Scientist: The target is a DUF6894 domain-containing protein from Rhizobium sp. NFR07: MQIFHFNVIYPNKIIPDLEGSAFSDHADAQREAFRSLCSIVANDVEKGRRIEVRQIDVLAPDGSKLHSVTLAELITAVVPFDDDLFFSEVAEQLTRTGELDA

The starting antibody Fv, numbered sequentially along each chain: VH: QVQLVQSGAEVKKPGSSVKVSCKASGGILIPTYISWVRQAPGQGLEWMGWINPFRDKTNYAQKFQGRVIITADESSNTAYMELNSLKSEDTAVYYCAKIYLEITLRPDLSYYFALDIWGQGTMVTVSS VL: DIVLTQTPLSLPVSLGDQASISCRSSQSVDSGRVGNALHWYLQKPGQSPKLLIYKVSNRASGVPDRFSGSGSGTDFTLKISRVEAEDLGVYFCSQAGPGLRSTFGAGTKLELK

The two are predicted to dock like this:
């Protein structure tokens, strides 16, 4: 078991994880960091808040950064980019409202 | 940086199956799509399919539909490609590759993707 | 679906030459609203392919400026202003298409005369 710290990164602040948590390896810690990022975003969406979190950094006890999980990775994982029609349907709807002209 | 490390070379008989592994190191599989591409000796690249491990969703090229099975195992941080009913023309180097995806909001909502990180390749030889 | 035709299939050169490789697609690879992009990959001898040029003309990280890409619609070109020994290998054009499907040209082998 190793101790890892998860710092939550925003554009203008960092929320440090001072206590850390124990995991069996780096991959387990990184998977938990990704789940935590998902939870932050889901909570913001549920409460109608702007999503501002950018990433969670996974740190060793000496403060060195081992990994980052990012908002871009979350969007890639959950949004159905693999759906042949998804974005064309969304883009068409936005074009009807005139929002893409801006 | 994520690296993709594939299993070793295999020699197979016609009619058998092969299962190639692709293990991520320096990162995790969950937030990425993994694509599989093969290259017959002296030939070009041929896309076989991809998996999104987070949603457990797959997509296969029509040529391989019914013969290929792509899976991922979160706990071992490994993707797999299994090709069944092997023929001599399936002799090839099999690559896994990570899909890099970029989203654009302006001027239009769009995206593009590319295969930015490739495994070292796994030679599969099918011979009697 | 889309077919990518590369010419030439073999391009013998001397070091220092200019080189030009063509990729023609059976359908327009326009910059539409969803996933449809033209890329170039280089596979050096004994190596995996590596992304060289993305979205027609953008060099991937670490790619020297002697490589340039151009084109639109159905016609795309990769140029090397001065071929170096490290540039030898097989160049593939690729369409990153809808549904995250990839299509590849047959490849152009850049080799010494």
């Amino acid at each position: 078991m190793q101790i890892f710290h998860f710092n939550v990164i925003y554009p203008n602040k960092i929320i440090p994880d001072l206590e850390g948590s124990a995991f069996s390896d780096h991959a387990d810690a990184q998977r938990e960091a990704f789940r935590s990022l998902c939870s932050i975003v889901a909570n913001d969406v549920e409460k109608g808040r702007r999503i501002e979190v950018r990433q969670i950094d996974v740190l060793a006890p000496d403060g060195s950064k081992l990994h980052s999980v990012t908002l871009a990775e979350l969007i890639t994982a959950v949004v159905p980019f693999d759906d042949d029609l998804f974005f064309s349907e969304v883009a068409e709807q936005l074009t009807r409202t005139g929002e893409l002209d801006a | 940086q994520v690296q993709l490390v594939q299993s070793g070379a295999e020699v197979k008989k016609p009619g058998s199956s092969v299962k190639v592994s692709c293990k991520a190191s320096g990162g995790i599989l969950i937030p990425t799509y993994i694509s599989w591409v093969r290259q017959a000796p002296g030939q070009g690249l041929e896309w076989m399919g991809w998996i999104n491990p987070f949603r457990d969703k797959t997509n296969y090229a029509q040529k391989f539909q019914g013969r290929v099975i792509i899976t991922a195992d979160e706990s071992s941080n490994t993707a797999y490609m299994e090709l069944n009913s092997l023929k001599s023309e399936d002799t090839a180097v099999y690559y896994c590759a990570k899909i890099y995806l970029e989203i654009t909001l302006r001027p239009d909502l769009s995206y593009y993707f590319a295969l930015d990180i490739w495994g070292q390749g796994t030679m599969v030889t099918v011979s009697s | 679906d889309i077919v990518l035709t590369q010419t030439p299939l073999s391009l013998p050169v001397s070091l220092g030459d200019q080189a030009s490789i063509s990729c023609r697609s059976s359908q327009s690879v326009d910059s539409g609203r969803v996933g449809n992009a033209l890329h170039w990959y280089l596979q050096k001898p004994g190596q995996s392919p590596k992304l060289l040029i993305y979205k027609v003309s953008n060099r991937a990280s670490g790619v020297p400026d002697r490589f340039s890409g151009s084109g639109s619609g159905t016609d795309f070109t990769l140029k090397i202003s001065r071929v170096e020994a490290e540039d030898l290998g097989v160049y593939f054009c690729s369409q990153a298409g809808p549904g995250l499907r990839s299509t590849f040209g047959a490849g152009t082998k850049l080799e010494l005369k």

All structures and binding outcomes here are computed, from a prediction model's assessment of the interface, rather than measured.

The first trial combines VH p.Gly26Leu, p.Trp50Lys and p.Pro107Leu with VL p.Gly99Tyr. What happens?

Colleague: Originally, VH Gly26 grazes target His67, Trp50 lies against target Asp82, and Pro107 has no lasting contact. VL Gly99's backbone hydrogen-bonds to target Asp84. Predicted binding is reduced, and no reliable pose emerges to explain why.

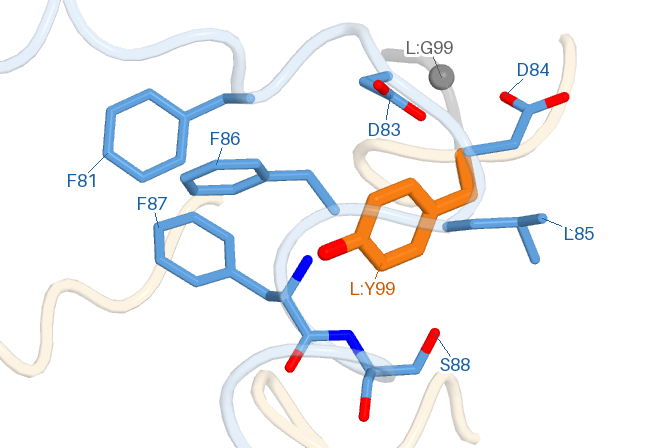
VL p.Gly99Tyr overlaid on the earlier pose near target Phe81, Asp84 and Phe87, with old side chain gray, new orange and target blue. Dashes in these pictures mark polar contacts in a single prediction; the text goes by what most predictions agree on, which may be fewer bonds.

Scientist: What about VH p.Thr32Tyr with VL p.Gly32Tyr, where neither original residue holds a contact?

Colleague: The pair is superior by the score and becomes the reference. VH Tyr32 packs against and hydrogen-bonds to target Glu73, while VL Tyr32 finds no steady partner. The VH tyrosine's longer reach plausibly helps.

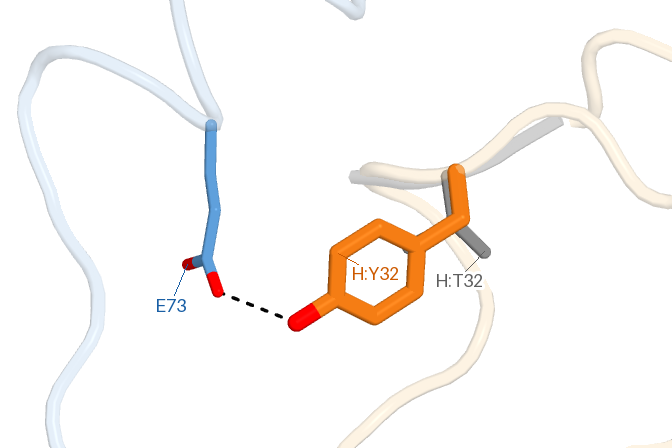
VH p.Thr32Tyr with target Glu73.

Scientist: And VH p.Leu101Ile with p.Leu109Tyr? Those leucines touch target Phe81 and Ala91, respectively.

Colleague: Predicted binding is essentially unchanged, so the reference stays. Ile101 preserves the nonpolar contact with target Phe81, while Tyr109 only brushes target Phe87.

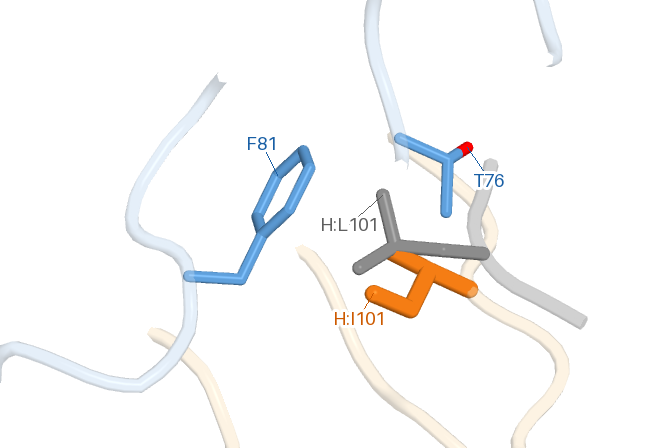
VH p.Leu101Ile with target Thr76 and Phe81.

Scientist: Next come VH p.Ile30Leu, p.Leu101Ile and p.Asp108Gly, plus VL p.Arg33Tyr.

Colleague: Beforehand, VH Ile30 meets target Phe34, Leu101 meets target Phe81, and Asp108 is free. VL Arg33 skims target Glu92 and Thr95. Predicted affinity rises, making this the reference. VH Leu30 keeps its partner, Ile101 adds target Thr76, and Gly108 stays free. VL Tyr33 covers target Phe87, Ser88 and Ala91, hydrogen-bonding to Ser88's backbone. A ring may suit that helical surface, though no replacement is isolated.

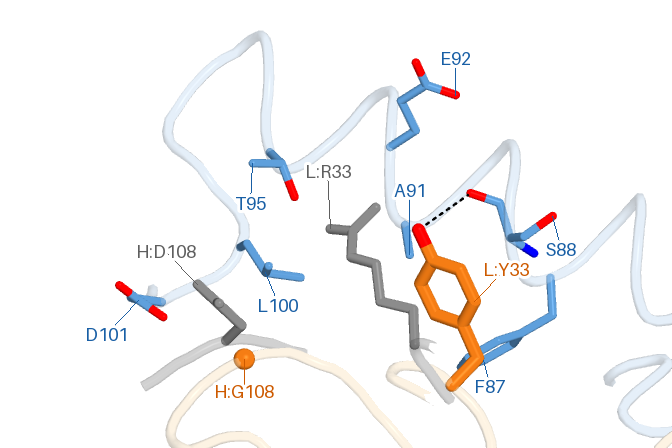
VL p.Arg33Tyr and VH p.Asp108Gly with target Phe87, Ser88, Ala91 and Asp101.

Scientist: How do VH p.Ile28Leu, p.Arg55Glu, p.Leu105Arg and p.Ser110Met fare?

Colleague: In the reference, Ile28 contacts target Ala27, Gln30 and Arg31. Arg55 touches target Ala77, Val78 and Pro80 and salt-bridges Asp82. Leu105 is free, and Ser110 grazes target Phe87. Predicted affinity falls sharply. Leu28 trades target Ala27 for Phe34, Glu55 nearly disengages, and Met110 has no partner. Arg105 reaches target Glu99 and Leu100, but placing a glutamate near target Asp82 may cost more through repulsion.

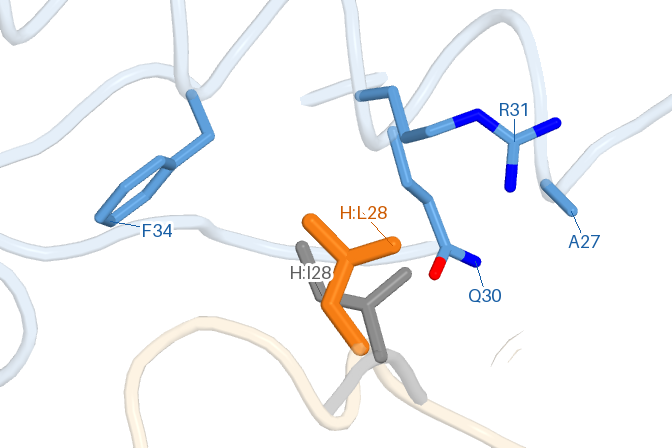
VH p.Ile28Leu with target Ala27, Gln30, Arg31 and Phe34.

Scientist: What of VH p.Tyr33His with p.Lys57His? Tyr33 packs against and hydrogen-bonds to target Asp82, which Lys57 hardly reaches.

Colleague: Predicted binding is improved, and both enter the reference. His33 rests against target Phe81, while VH His57 and Asn59 hydrogen-bond to target Asp82. This rearrangement apparently outweighs losing VH Arg55's salt bridge and two hydrogen bonds to the target backbone.

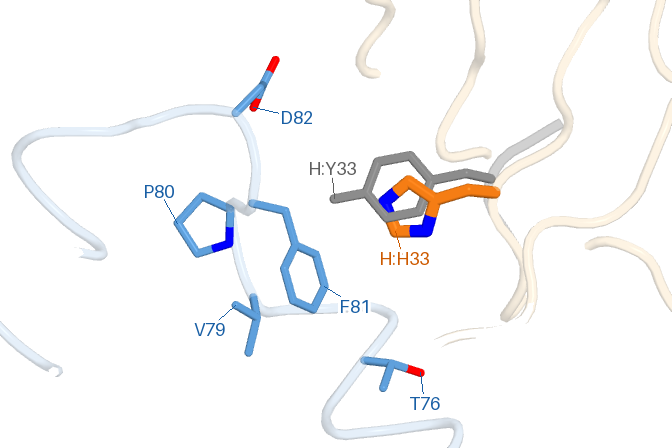
VH p.Tyr33His with target Phe81 and Asp82.

Scientist: Now take VH p.Leu30Tyr and p.Phe54Ile with VL p.Tyr33Asn and p.Leu100Met.

Colleague: VH Leu30 touches target Phe34, and Phe54 nestles among target Phe34, Arg35, Cys38, Ala77 and Val78. VL Tyr33 covers target Phe87 and Ser88, and Leu100 meets target Phe81. The variant is far inferior by the score, without a dependable pose. Removing two well-packed rings is a possible cause.

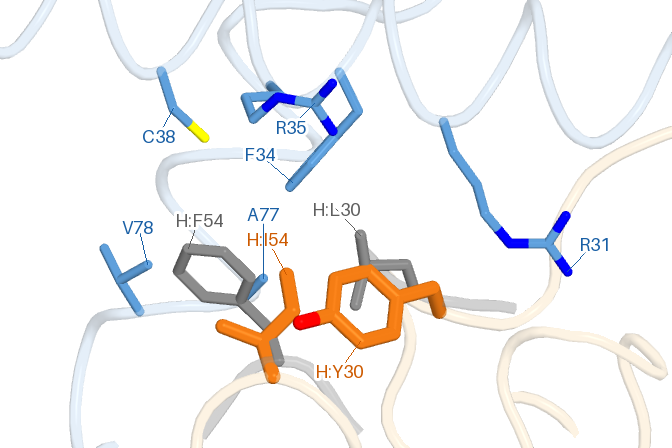
VH p.Phe54Ile and p.Leu30Tyr with target Phe34, Cys38, Ala77 and Val78.

Scientist: And VH p.Pro107Arg with VL p.Gly35Lys, at positions lacking steady contacts?

Colleague: Predicted affinity holds level, and neither is kept. VH Arg107 just grazes target Thr95 and VL Lys35 stays unengaged, so the charges probably contribute little.

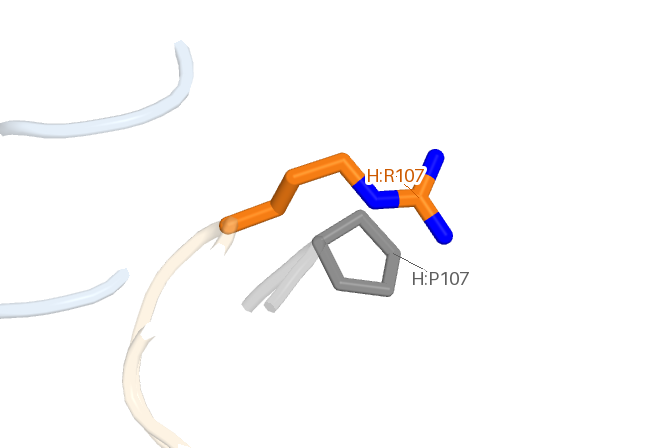
VH p.Pro107Arg, with no target residue close enough to draw.

Scientist: What follows from VH p.Gly26Arg, p.Asn59Arg, p.Ile101Gln and p.Leu109Tyr?

Colleague: Gly26 skims target His67, and Asn59 hydrogen-bonds to target Asp82. Ile101 contacts target Thr76 and Phe81, and Leu109 contacts target Phe87 and Ala91. Predicted binding is greatly reduced, leaving no trustworthy pose. Polar glutamine may suit the Phe81 patch poorly, but any of the replacements could contribute.

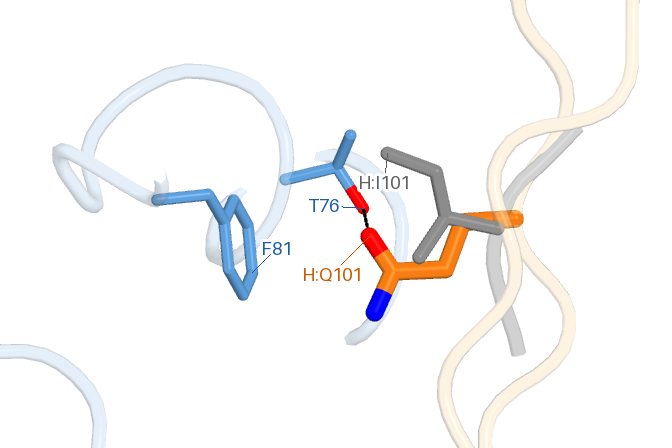
VH p.Ile101Gln with target Thr76 and Phe81.

Scientist: Suppose VH p.Leu109Tyr, at that same Phe87 and Ala91 patch, accompanies p.Asp56Gly, which has no contact to lose?

Colleague: That is inferior by the score. Tyr109 shifts to target Leu94, and Gly56 touches nothing. Tyrosine may fit less snugly, but it was tolerated alongside p.Leu101Ile earlier, so glycine's flexibility or the changed surroundings could matter.

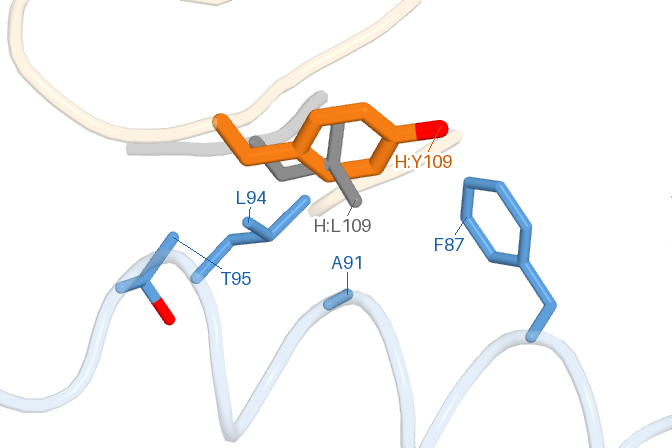
VH p.Leu109Tyr with target Phe87, Ala91 and Leu94.

Scientist: How about VH p.Trp50Glu with p.Arg55Tyr? Trp50 lies against target Asp82, and Arg55 against target Val78 and Pro80.

Colleague: Predicted affinity falls steeply, and the pose becomes uncertain. Glutamate could repel target Asp82, although lysine here also featured in a weaker prediction, so losing the ring may matter too.

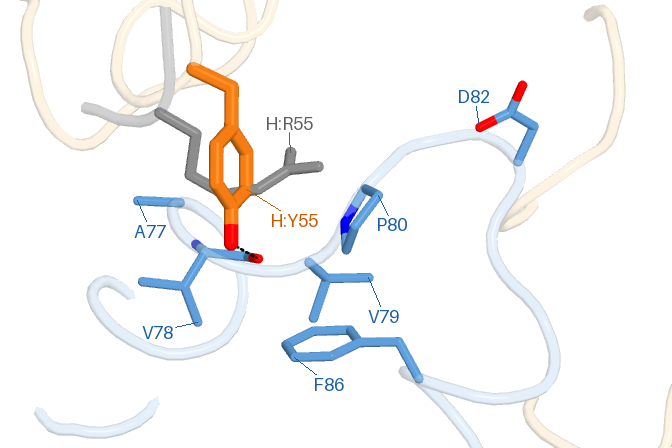
VH p.Arg55Tyr with target Val78, Pro80 and Asp82.

Scientist: And VH p.Ile28Leu with VL p.Tyr33Val? The isoleucine contacts target Ala27, Gln30 and Arg31, and the tyrosine target Phe87 and Ser88.

Colleague: Predicted binding is reduced. VH Leu28 again loses target Ala27. VL Val33 disengages, probably being too short, although neighbouring VL Val34 picks up target Phe87.

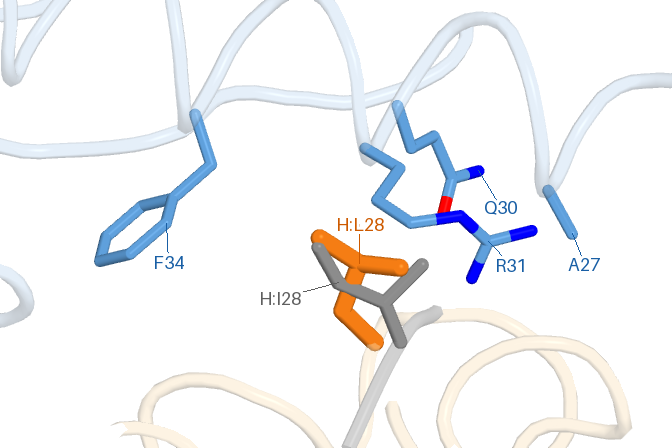
VH p.Ile28Leu with target Ala27, Gln30 and Arg31.

Scientist: Consider VH p.Leu30Ile, p.Ile103Tyr and p.Leu109Ala with VL p.Tyr32Ser.

Colleague: VH Leu30 meets target Phe34, Ile103 target Thr76 and Phe81, and Leu109 target Phe87 and Ala91. VL Tyr32 brushes target Thr95. This variant is much inferior by the score. The VH replacements keep those partners, Tyr103 adds target Ile75, and VL Ser32 is free. However, VH His33 and VL Leu100 lose target Phe81, and VH Asn59 loses target Asp82. The bulkier Tyr103 may displace them, which VH Arg55's restored salt bridge apparently cannot offset.

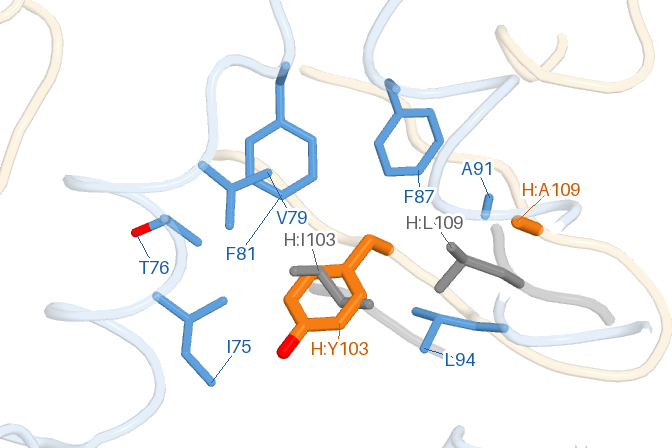
VH p.Ile103Tyr and p.Leu109Ala with target Ile75, Phe81, Phe87 and Ala91.

Scientist: What about VL p.Pro98Gln with p.Gly99Lys? Pro98 is free, and Gly99 grazes target Phe81 and Asp82.

Colleague: Predicted binding is about unchanged, so the reference stands. Gln98 stays free, while Lys99 packs against target Asp82 and salt-bridges Asp84. Perhaps the cost of shedding water cancels that attraction.

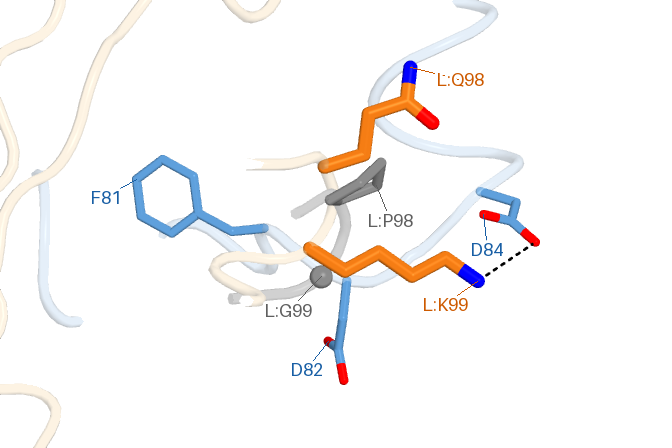
VL p.Gly99Lys and p.Pro98Gln with target Phe81, Asp82 and Asp84.

Scientist: Which design is best overall?

Colleague: The reference from the sixth trial, carrying VH p.Ile30Leu, p.Thr32Tyr, p.Tyr33His, p.Lys57His, p.Leu101Ile and p.Asp108Gly, and VL p.Gly32Tyr and p.Arg33Tyr. It is far superior to the start by the score, with a moderately confident predicted interface.

Its sequence: VH: QVQLVQSGAEVKKPGSSVKVSCKASGGILLPYHISWVRQAPGQGLEWMGWINPFRDHTNYAQKFQGRVIITADESSNTAYMELNSLKSEDTAVYYCAKIYIEITLRPGLSYYFALDIWGQGTMVTVSS VL: DIVLTQTPLSLPVSLGDQASISCRSSQSVDSYYVGNALHWYLQKPGQSPKLLIYKVSNRASGVPDRFSGSGSGTDFTLKISRVEAEDLGVYFCSQAGPGLRSTFGAGTKLELK

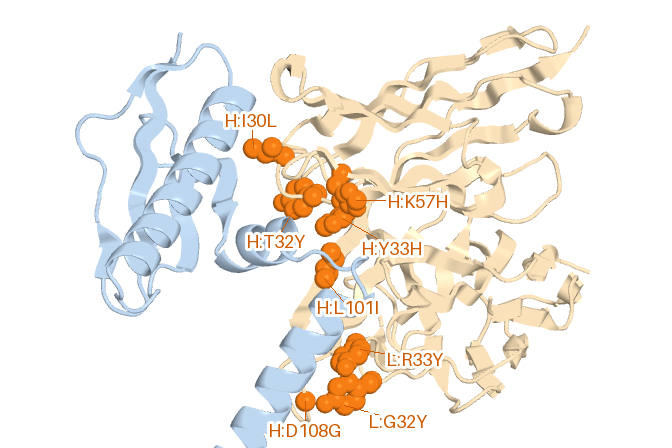
The final complex, with target pale blue, binder pale orange and changed side chains as orange spheres.

Scientist: So what does this target want from a binder?

Colleague: The predictions favor nonpolar packing with well-placed hydrogen bonds. Around target Phe81, that means aliphatic VH Ile101, Ile103 and VL Leu100, beside the rings of VH His33 and Tyr111. Target Phe87 suits VH Leu109 and aromatic VL Tyr33. Target Phe34 takes VH Leu30 and Phe54, with VH Ile28 nearby.

Among the polar partners, VH Tyr32 meets target Glu73, VH Glu74 pairs with target Arg35, and VH His57 and Asn59 hydrogen-bond to target Asp82 beside VH Trp50.

The predictions disfavor acidic residues near target Asp82, crowding around Phe81, and removing the rings at VH 50, VH 54 or VL 33. These lessons are inferences, since every trial combines replacements.